User: The target is a DinB superfamily protein from Bacteroidota. The site mixes acidic and polar side chains with small nonpolar patches, so an antibody Fv has to cover those patches while replacing the hydrogen bonds that the polar groups make with water.

Target: MKRPALERLAQILHQVPAQLSAFSSEEWNTPYGPGKWNKKQVIGHLIDSAVNNHQRFVRIQFEDTPVIRYAQEEWNQYSYHRLQNERLLLQTWIAHNTFLLALLQQIPEAALERTGIGGEGKPFTLAYIVDDYVDHMEHHLKQIL

Starting Fv: VH: EVQLVESGGGLVQPGKSLKLSCEASGFTFNVAAMHWVRQAPGRGLESVAYISPFGDKSKYADAVKGRFTVSRDNAKNLLFLQMNILKSEDTAMYYCARRGNNRDYWGQGTMVTVSS VL: DIQMTQSPSSLPASLGDRVTINCQASQDIRNRVNWYQQKPGKAPKLLIYYANRLVDGVPSRFSGSGSGRDSSFTISSLESEDIGSYYCQQDFSLLRTFGPGTKLEIK

Co-folded model of the target and the binder:
């Protein structure tokens, strides 16, 4: 069974940490554009995404089409990502996604066709949710690298 | 409650075509992967086809590849099996089945007899 | 396709017997094996899923085990209503495949 999204996630975890570690504290605190987040807020958002999608990756396998969504802006605001140390943010993001990669590699093909509901009552397969998770991560990383 | 009702079976000559339907109720159809399973008289169960919840992925048993097509109409809660180039070996009771979380649901079946 | 084999094909047994049916997959399917009971003229009924989990309402005399390629199904004390055919089935892949079945008969 080929899983291109997991290959992409593995490659991100192999390459991106060094690129992020190379930025100065000042660079971590500088927004990537007017009215945009800084790197702390972006990585923190990716941690929020990891936490909330971890629920989807596990619960979809044993619940019948669970509703799992979160208020992304409130999570970002009340997690205080701008006030966190950038090394802690980076270490958390790396560790959690390393764990998620191992978890996702174990999911059998039949489980990937199970469904969950996000946003506006629209169902998606677990396979789609995994692909979308990695797509979302790539999108945000492009903004700050 | 969950109900699956197959229809469209009957007697048909070899080489001809037949289309089976399965009407689903009692659950949200468009989030469920669906299966066709058949059983020849006096024989065991044999999976025929799989279709994903949104209809974008299908799988077939080797014995029917290229001859059978599974499809679904999620707006009407219908599952279909188009059977072309029928052979005597296709004679069987045909069931539609739904994979639930912790149980399966099966219809009563519809009999297809391929004989000259 | 993942091939499933099953033994024995026919199993005569007495009431109260402990009976065991074995199933083997052509590849590692982890614990993704299910067991079905079929009465004559009826659709199959799922008894056990993911090797060892009983469907709600299934009597506790039914049990299963398995990992990798090998699995088994056991009735601890056979009752008259247990007559029928039994099938293992893998659900590791999208197209699920069945074993050839075991016909359980009271002798």
């Amino acid at each position: 069974m080929k899983r291109p999204a997991l290959e992409r996630l593995a490659q991100i975890l192999h390459q991106v940490p060094a690129q992020l570690s190379a930025f100065s504290s000042e660079e971590w605190n500088t927004p990537y554009g007017p009215g945009k987040w800084n790197k702390k807020q972006v990585i923190g958002h990716l941690i929020d995404s990891a936490v909330n999608n971890h629920q989807r990756f596990v619960r979809i396998q044993f619940e019948d089409t669970p509703v799992i969504r979160y208020a992304q802006e409130e999570w970002n605001q009340y997690s205080y990502h701008r006030l966190q140390n950038e090394r802690l943010l980076l270490q958390t993001w790396i560790a959690h996604n390393t764990f998620l990669l191992a978890l996702l590699q174990q999911i059998p093909e039949a489980a990937l066709e199970r469904t969950g509901i996000g946003g506006e009552g629209k169902p998606f397969t677990l396979a789609y949710i995994v692909d979308d998770y990695v797509d979302h991560m790539e999108h945000h990383l492009k903004q700050i690298l | 409650e969950v109900q699956l009702v197959e229809s469209g079976g009957g007697l048909v000559q070899p080489g001809k075509s037949l289309k089976l339907s399965c009407e689903a109720s009692g659950f949200t159809f468009n989030v469920a992967a669906m299966h066709w399973v058949r059983q020849a008289p006096g024989r065991g169960l044999e999976s025929v086809a799989y279709i994903s919840p949104f209809g974008d992925k299908s799988k077939y048993a080797d014995a029917v590849k290229g001859r059978f097509t599974v499809s679904r109409d999620n707006a009407k809660n219908l599952l279909f099996l188009q059977m072309n180039i029928l052979k005597s070996e296709d004679t069987a009771m045909y069931y539609c089945a739904r994979r639930g979380n912790n149980r399966d649901y099966w219809g009563q079946g519809t009999m297809v007899t391929v004989s000259s | 396709d993942i091939q499933m084999t099953q033994s024995p094909s026919s199993l005569p047994a007495s009431l109260g017997d402990r009976v065991t049916i074995n199933c083997q997959a052509s590849q590692d399917i982890r614990n993704r094996v299910n067991w079905y009971q079929q009465k004559p003229g009826k659709a199959p009924k799922l008894l056990i899923y993911y090797a060892n989990r009983l469907v709600d309402g299934v009597p506790s005399r039914f049990s299963g085990s398995g990992s990798g390629r090998d699995s088994s199904f056991t009735i601890s004390s056979l009752e008259s209503e247990d007559i029928g055919s039994y099938y293992c089935q893998q659900d590791f892949s999208l197209l699920r495949t069945f074993g050839p079945g075991t016909k359980l008969e009271i002798k």

How does this design meet the site?

Advisor: All structures and outcomes here are computed predictions, and real binding may differ. H: and L: mark the heavy and light chains, each numbered sequentially, and unprefixed residues are the target's.

H:Val31, H:Pro53 and H:Phe54 cover the strand residues Thr115 and Pro123 to Thr125. H:Tyr50 and H:Lys57 engage Glu113, while H:Asn101 reaches loops at Phe62, Asp64 and Arg114. The light chain lies along Gln106 to Glu113.

User: Does H:Gly100→Tyr/H:Asn101→Arg in CDR-H3 tighten or loosen binding?

Advisor: The prediction is looser binding. H:Gly100 only grazes Asp64, while H:Asn101 hydrogen-bonds to Asp64, Arg114 and the Phe62 backbone. The mutant has no reliable pose. Two large side chains may crowd the loop, but neither can be blamed alone.

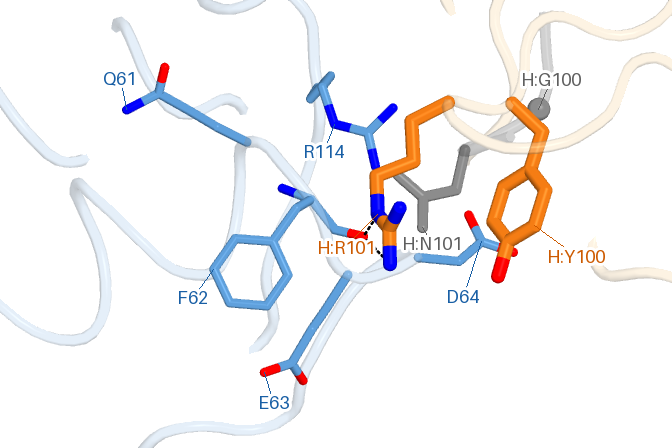
H:Gly100→Tyr/H:Asn101→Arg near Phe62, Asp64 and Arg114, with old side chains gray, new ones orange and target residues blue. Only one of the repeated predictions is pictured each time, with dashes for its possible hydrogen bonds; only those that persist from model to model count as bonds in the text.

User: Is L:Arg30→Asn in CDR-L1 likely to hurt the interaction?

Advisor: Yes, it is predicted to. The arginine rests on Gln106 and hydrogen-bonds to its backbone. Asparagine may be too short to do the same, though the mutant's placement is too uncertain to tell.

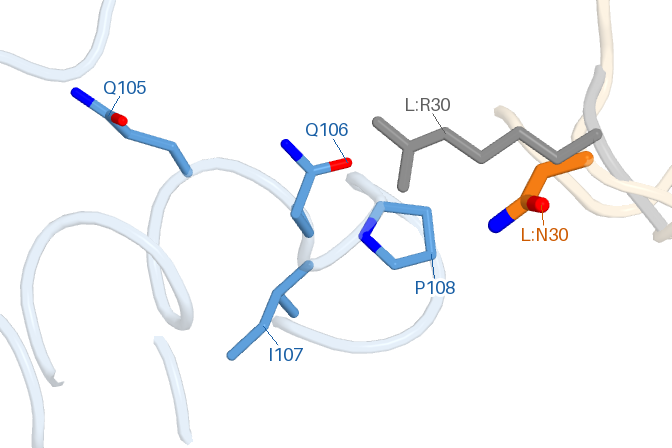
L:Arg30→Asn near Gln106 and Pro108.

User: Where does L:Arg30→Pro/L:Leu94→Thr stand against the working design?

Advisor: About level in predicted binding, so the starting design stays. Proline gives up Gln106. In CDR-L3, L:Leu94 touches Glu109 and Glu113, whereas threonine keeps only Glu109 and adds a hydrogen bond through its own backbone. Glu109 also gains a salt bridge to H:Lys59 and a backbone bond to L:Phe92, which may offset the losses.

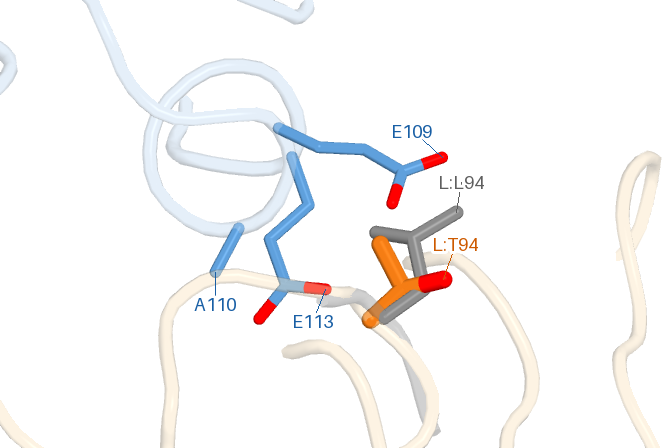
L:Leu94→Thr near Glu109, Ala110 and Glu113.

User: Predict how H:Arg99→Leu in CDR-H3 affects complex formation.

Advisor: It is predicted to favor the complex, and this mutant becomes the working design. Neither side chain makes lasting contact with the target. H:Asn101 leaves Phe62 for the Gln61 backbone, and L:Arg30 stops resting on Gln106 but keeps its hydrogen bond. These shifts do not clearly explain the gain; leucine may act through the loop's shape.

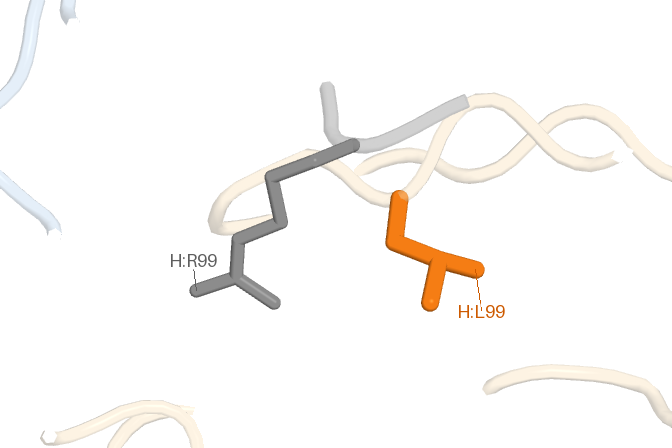
H:Arg99→Leu, with no target residue close enough to show.

User: Is binding tighter or looser with H:Asn101→Trp?

Advisor: Much looser, by the prediction. Asparagine's small amide bonds to the Gln61 backbone and Arg114, and with tryptophan the complex cannot be placed with confidence. A bulky indole probably fits this polar spot poorly.

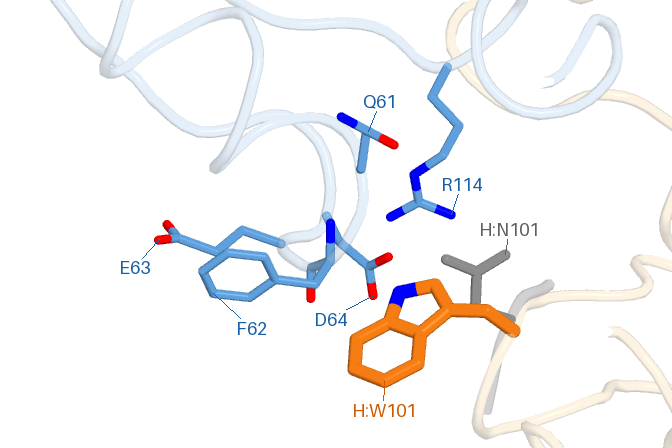
H:Asn101→Trp near Gln61, Asp64 and Arg114.

User: Would H:Ser52→Arg/L:Arg32→Phe hurt the interaction?

Advisor: Yes, it is expected to hurt badly. H:Ser52 in CDR-H2 just brushes Glu113, and L:Arg32 in CDR-L1 lightly touches Pro108 and Ala110. No dependable pose emerges for the mutant. A long arginine or a rigid ring might not fit, but their effects cannot be separated.

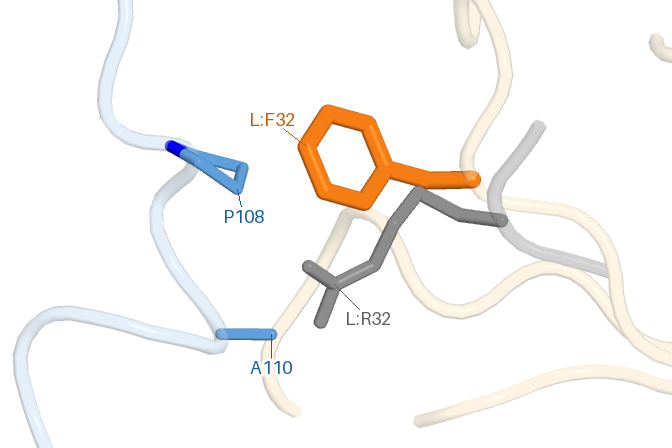
L:Arg32→Phe near Pro108 and Ala110.

User: How does L:Arg30→Val compare with the working design?

Advisor: It falls behind in predicted binding. Valine's side chain cannot supply arginine's hydrogen bond to the Gln106 backbone, and the pose becomes uncertain. Together with the asparagine and proline mutants, this suggests the bond is useful unless other contacts compensate.

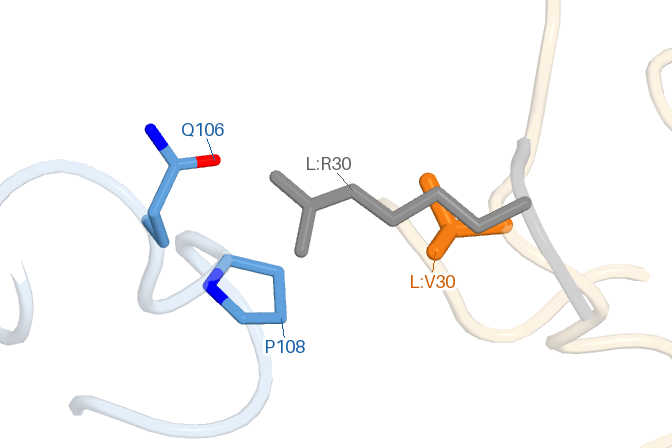
L:Arg30→Val near Gln106 and Pro108.

User: What does L:Arg32→Val/L:Phe92→Tyr do to complex formation?

Advisor: The complex is predicted to be favored, and both mutations carry forward. Valine sits against Pro108, which arginine only skims. In CDR-L3, tyrosine keeps phenylalanine's contact with Pro108, and its backbone now bonds to those of Glu109 and Ala110. H:Arg103 also gains a salt bridge to Asp64. A compact nonpolar group and an aromatic ring plausibly suit the proline, though the credit belongs to the pair.

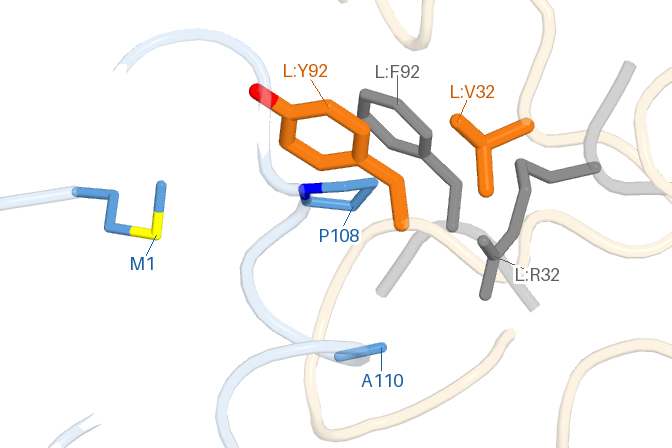
L:Arg32→Val/L:Phe92→Tyr near Pro108 and Ala110.

User: Does H:Val31→Ile in CDR-H1 tighten or loosen binding?

Advisor: It loosens it in the model. Both residues touch Thr65, Thr115 and Pro123, but isoleucine loses the backbone hydrogen bond to Thr115. H:Pro53 also leaves Thr115, L:Val32 leaves Pro108, and a salt bridge from H:Arg98 to Asp64 breaks. One extra carbon seems enough to disturb a close fit.

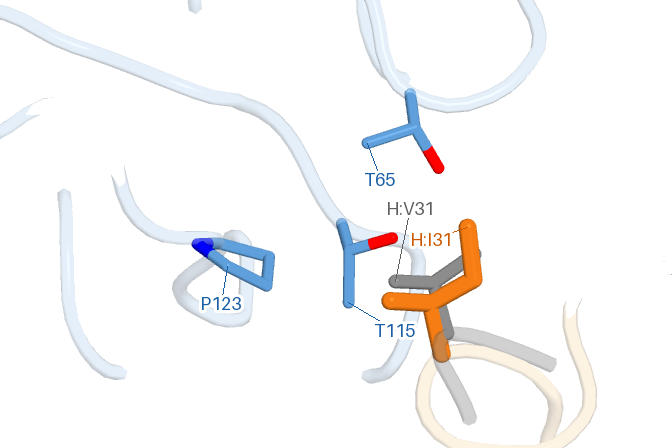
H:Val31→Ile near Thr65, Thr115 and Pro123.

User: Is H:Asn101→Ser likely to hurt?

Advisor: No, predicted binding stays about the same, and the working design keeps asparagine. Serine loses the bond to the Gln61 backbone and only grazes Gln61 and Arg114, while H:Arg103 settles against Asp64. Given the arginine and tryptophan mutants, small size may matter more here than that bond.

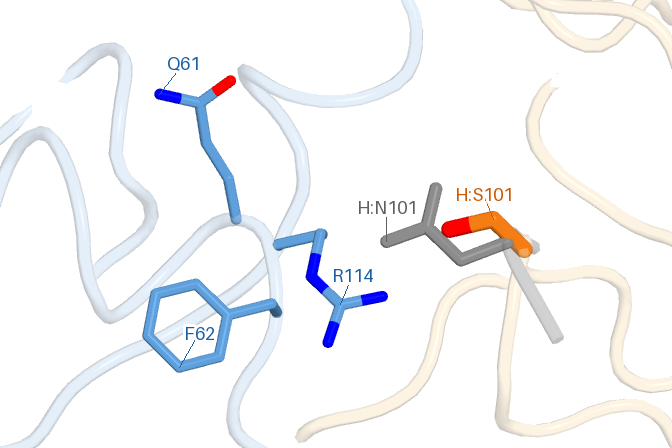
H:Asn101→Ser near Gln61, Phe62 and Arg114.

User: Where does H:Asn30→Ser/H:Ala32→Tyr in CDR-H1 stand?

Advisor: Ahead in predicted binding, so both join the working design. Neither residue at H:30 holds onto the target, and tyrosine just reaches Asp64, where alanine has no steady contact. H:Asn101 regains its bond to Arg114, but the H:Arg98 salt bridge to Asp64 and the L:Val32 contact with Pro108 disappear. This mixed exchange leaves the gain largely unexplained.

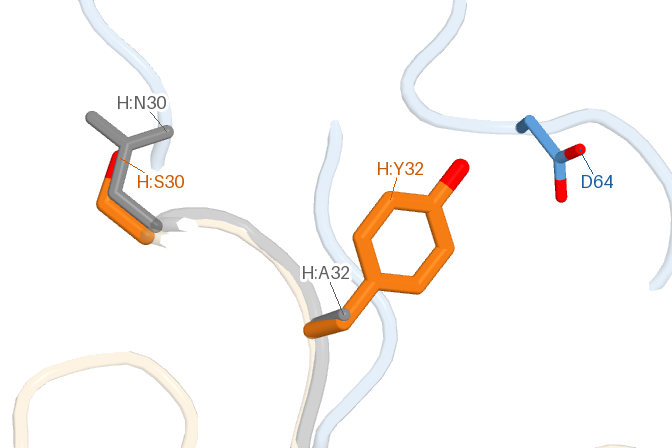
H:Asn30→Ser/H:Ala32→Tyr near Asp64.

User: Predict the effect of H:Pro53→Asp/L:Tyr50→Thr on the complex.

Advisor: It is predicted to be strongly disfavored. H:Pro53 in CDR-H2 lies against Thr115, whereas aspartate only brushes Thr125. Neither residue at L:50, in CDR-L2, steadily contacts the target. The pose shifts: H:Val31 loses Thr115 and H:Phe54 loses Pro123. H:Tyr32 and H:Asn101 pick up Thr115, and H:Tyr50 presses on Glu113, apparently without making up the loss. Replacing a rigid nonpolar ring with a charge is a plausible cause, but it is not isolated.

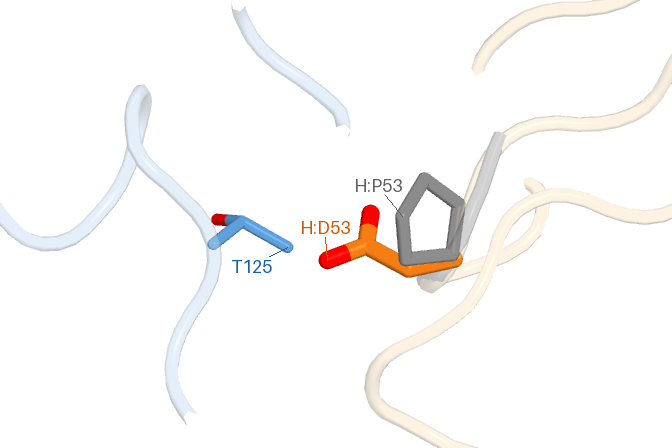
H:Pro53→Asp near Thr125, with the old binder laid onto the new pose.

User: Is binding tightened or loosened by H:Phe54→Val/L:Tyr50→Thr?

Advisor: Loosened, according to the model. H:Phe54 in CDR-H2 spans Pro123, Phe124 and Thr125, and valine keeps steady contact with none of them. L:50 again stays off the target. The missing ring is the natural suspect, yet L:Tyr50→Thr appears in both this mutant and the previous one and may contribute indirectly.

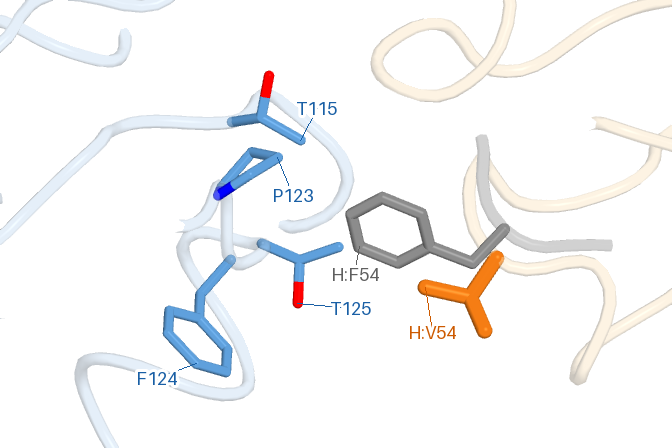
H:Phe54→Val near Pro123, Phe124 and Thr125.

User: Would L:Leu95→Pro in CDR-L3 hurt the interaction?

Advisor: No, it is predicted to help, and it is kept. Neither residue makes steady target contact, but the neighbors rearrange. L:Ser93 gains a hydrogen bond to Glu109, and L:Leu94 leaves Glu113 and meets Ala110. Glu113 loses its salt bridge to H:Lys57 and gains contact with H:Ala33. Proline restricts the backbone, so it may hold the loop in a shape that suits this helix.

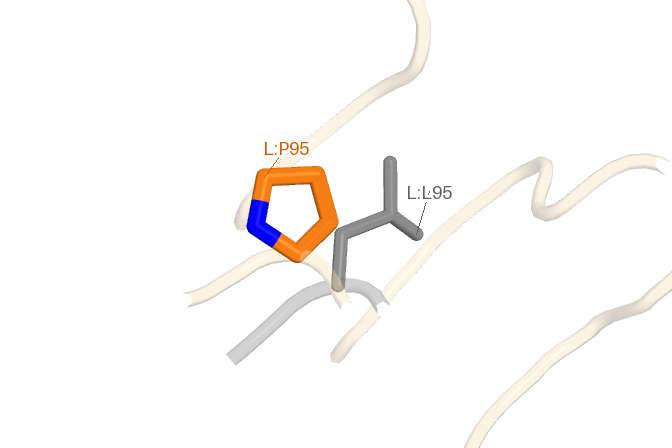
L:Leu95→Pro, with no target residue close enough to show.

User: Which design is best overall?

Advisor: The one carrying H:Asn30→Ser/H:Ala32→Tyr/H:Arg99→Leu/L:Arg32→Val/L:Phe92→Tyr/L:Leu95→Pro. Its predicted binding is far better than the starting design's, and its interface is modelled with confidence.

Its sequence is: VH: EVQLVESGGGLVQPGKSLKLSCEASGFTFSVYAMHWVRQAPGRGLESVAYISPFGDKSKYADAVKGRFTVSRDNAKNLLFLQMNILKSEDTAMYYCARLGNNRDYWGQGTMVTVSS VL: DIQMTQSPSSLPASLGDRVTINCQASQDIRNVVNWYQQKPGKAPKLLIYYANRLVDGVPSRFSGSGSGRDSSFTISSLESEDIGSYYCQQDYSLPRTFGPGTKLEIK

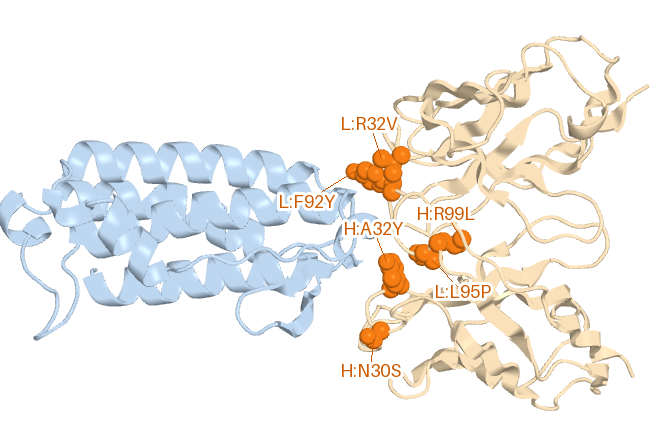
The whole final complex, with the target pale blue, the binder pale orange and side chains that differ from the start as orange spheres.

User: What does this target want from a binder?

Advisor: The predictions favor close nonpolar cover on the strands: valine at H:31, with its backbone bonded to Thr115, proline at H:53, and an aromatic ring at H:54 across Pro123 to Thr125.

Along the helical stretch they favor polar partners. L:Arg30 reaches Gln106, while H:Tyr50 and L:Arg96 meet Glu113 with a hydrogen bond and a salt bridge. L:Tyr92 covers Pro108 and joins L:Ser93 and L:Leu94 in hydrogen-bonding to the Glu109 to Ala110 segment. Near Arg114, H:101 does best small and polar. Residues without direct contact matter too, as H:Leu99 and L:Pro95 show, probably by shaping their loops.

The predictions argue against bulk at H:101, even slight enlargement at H:31, and shortening L:Arg30 without compensation. Less certainly, because the evidence comes from paired mutations, they also disfavor a charge at H:53, a small side chain at H:54, and H:Arg52 together with L:Phe32.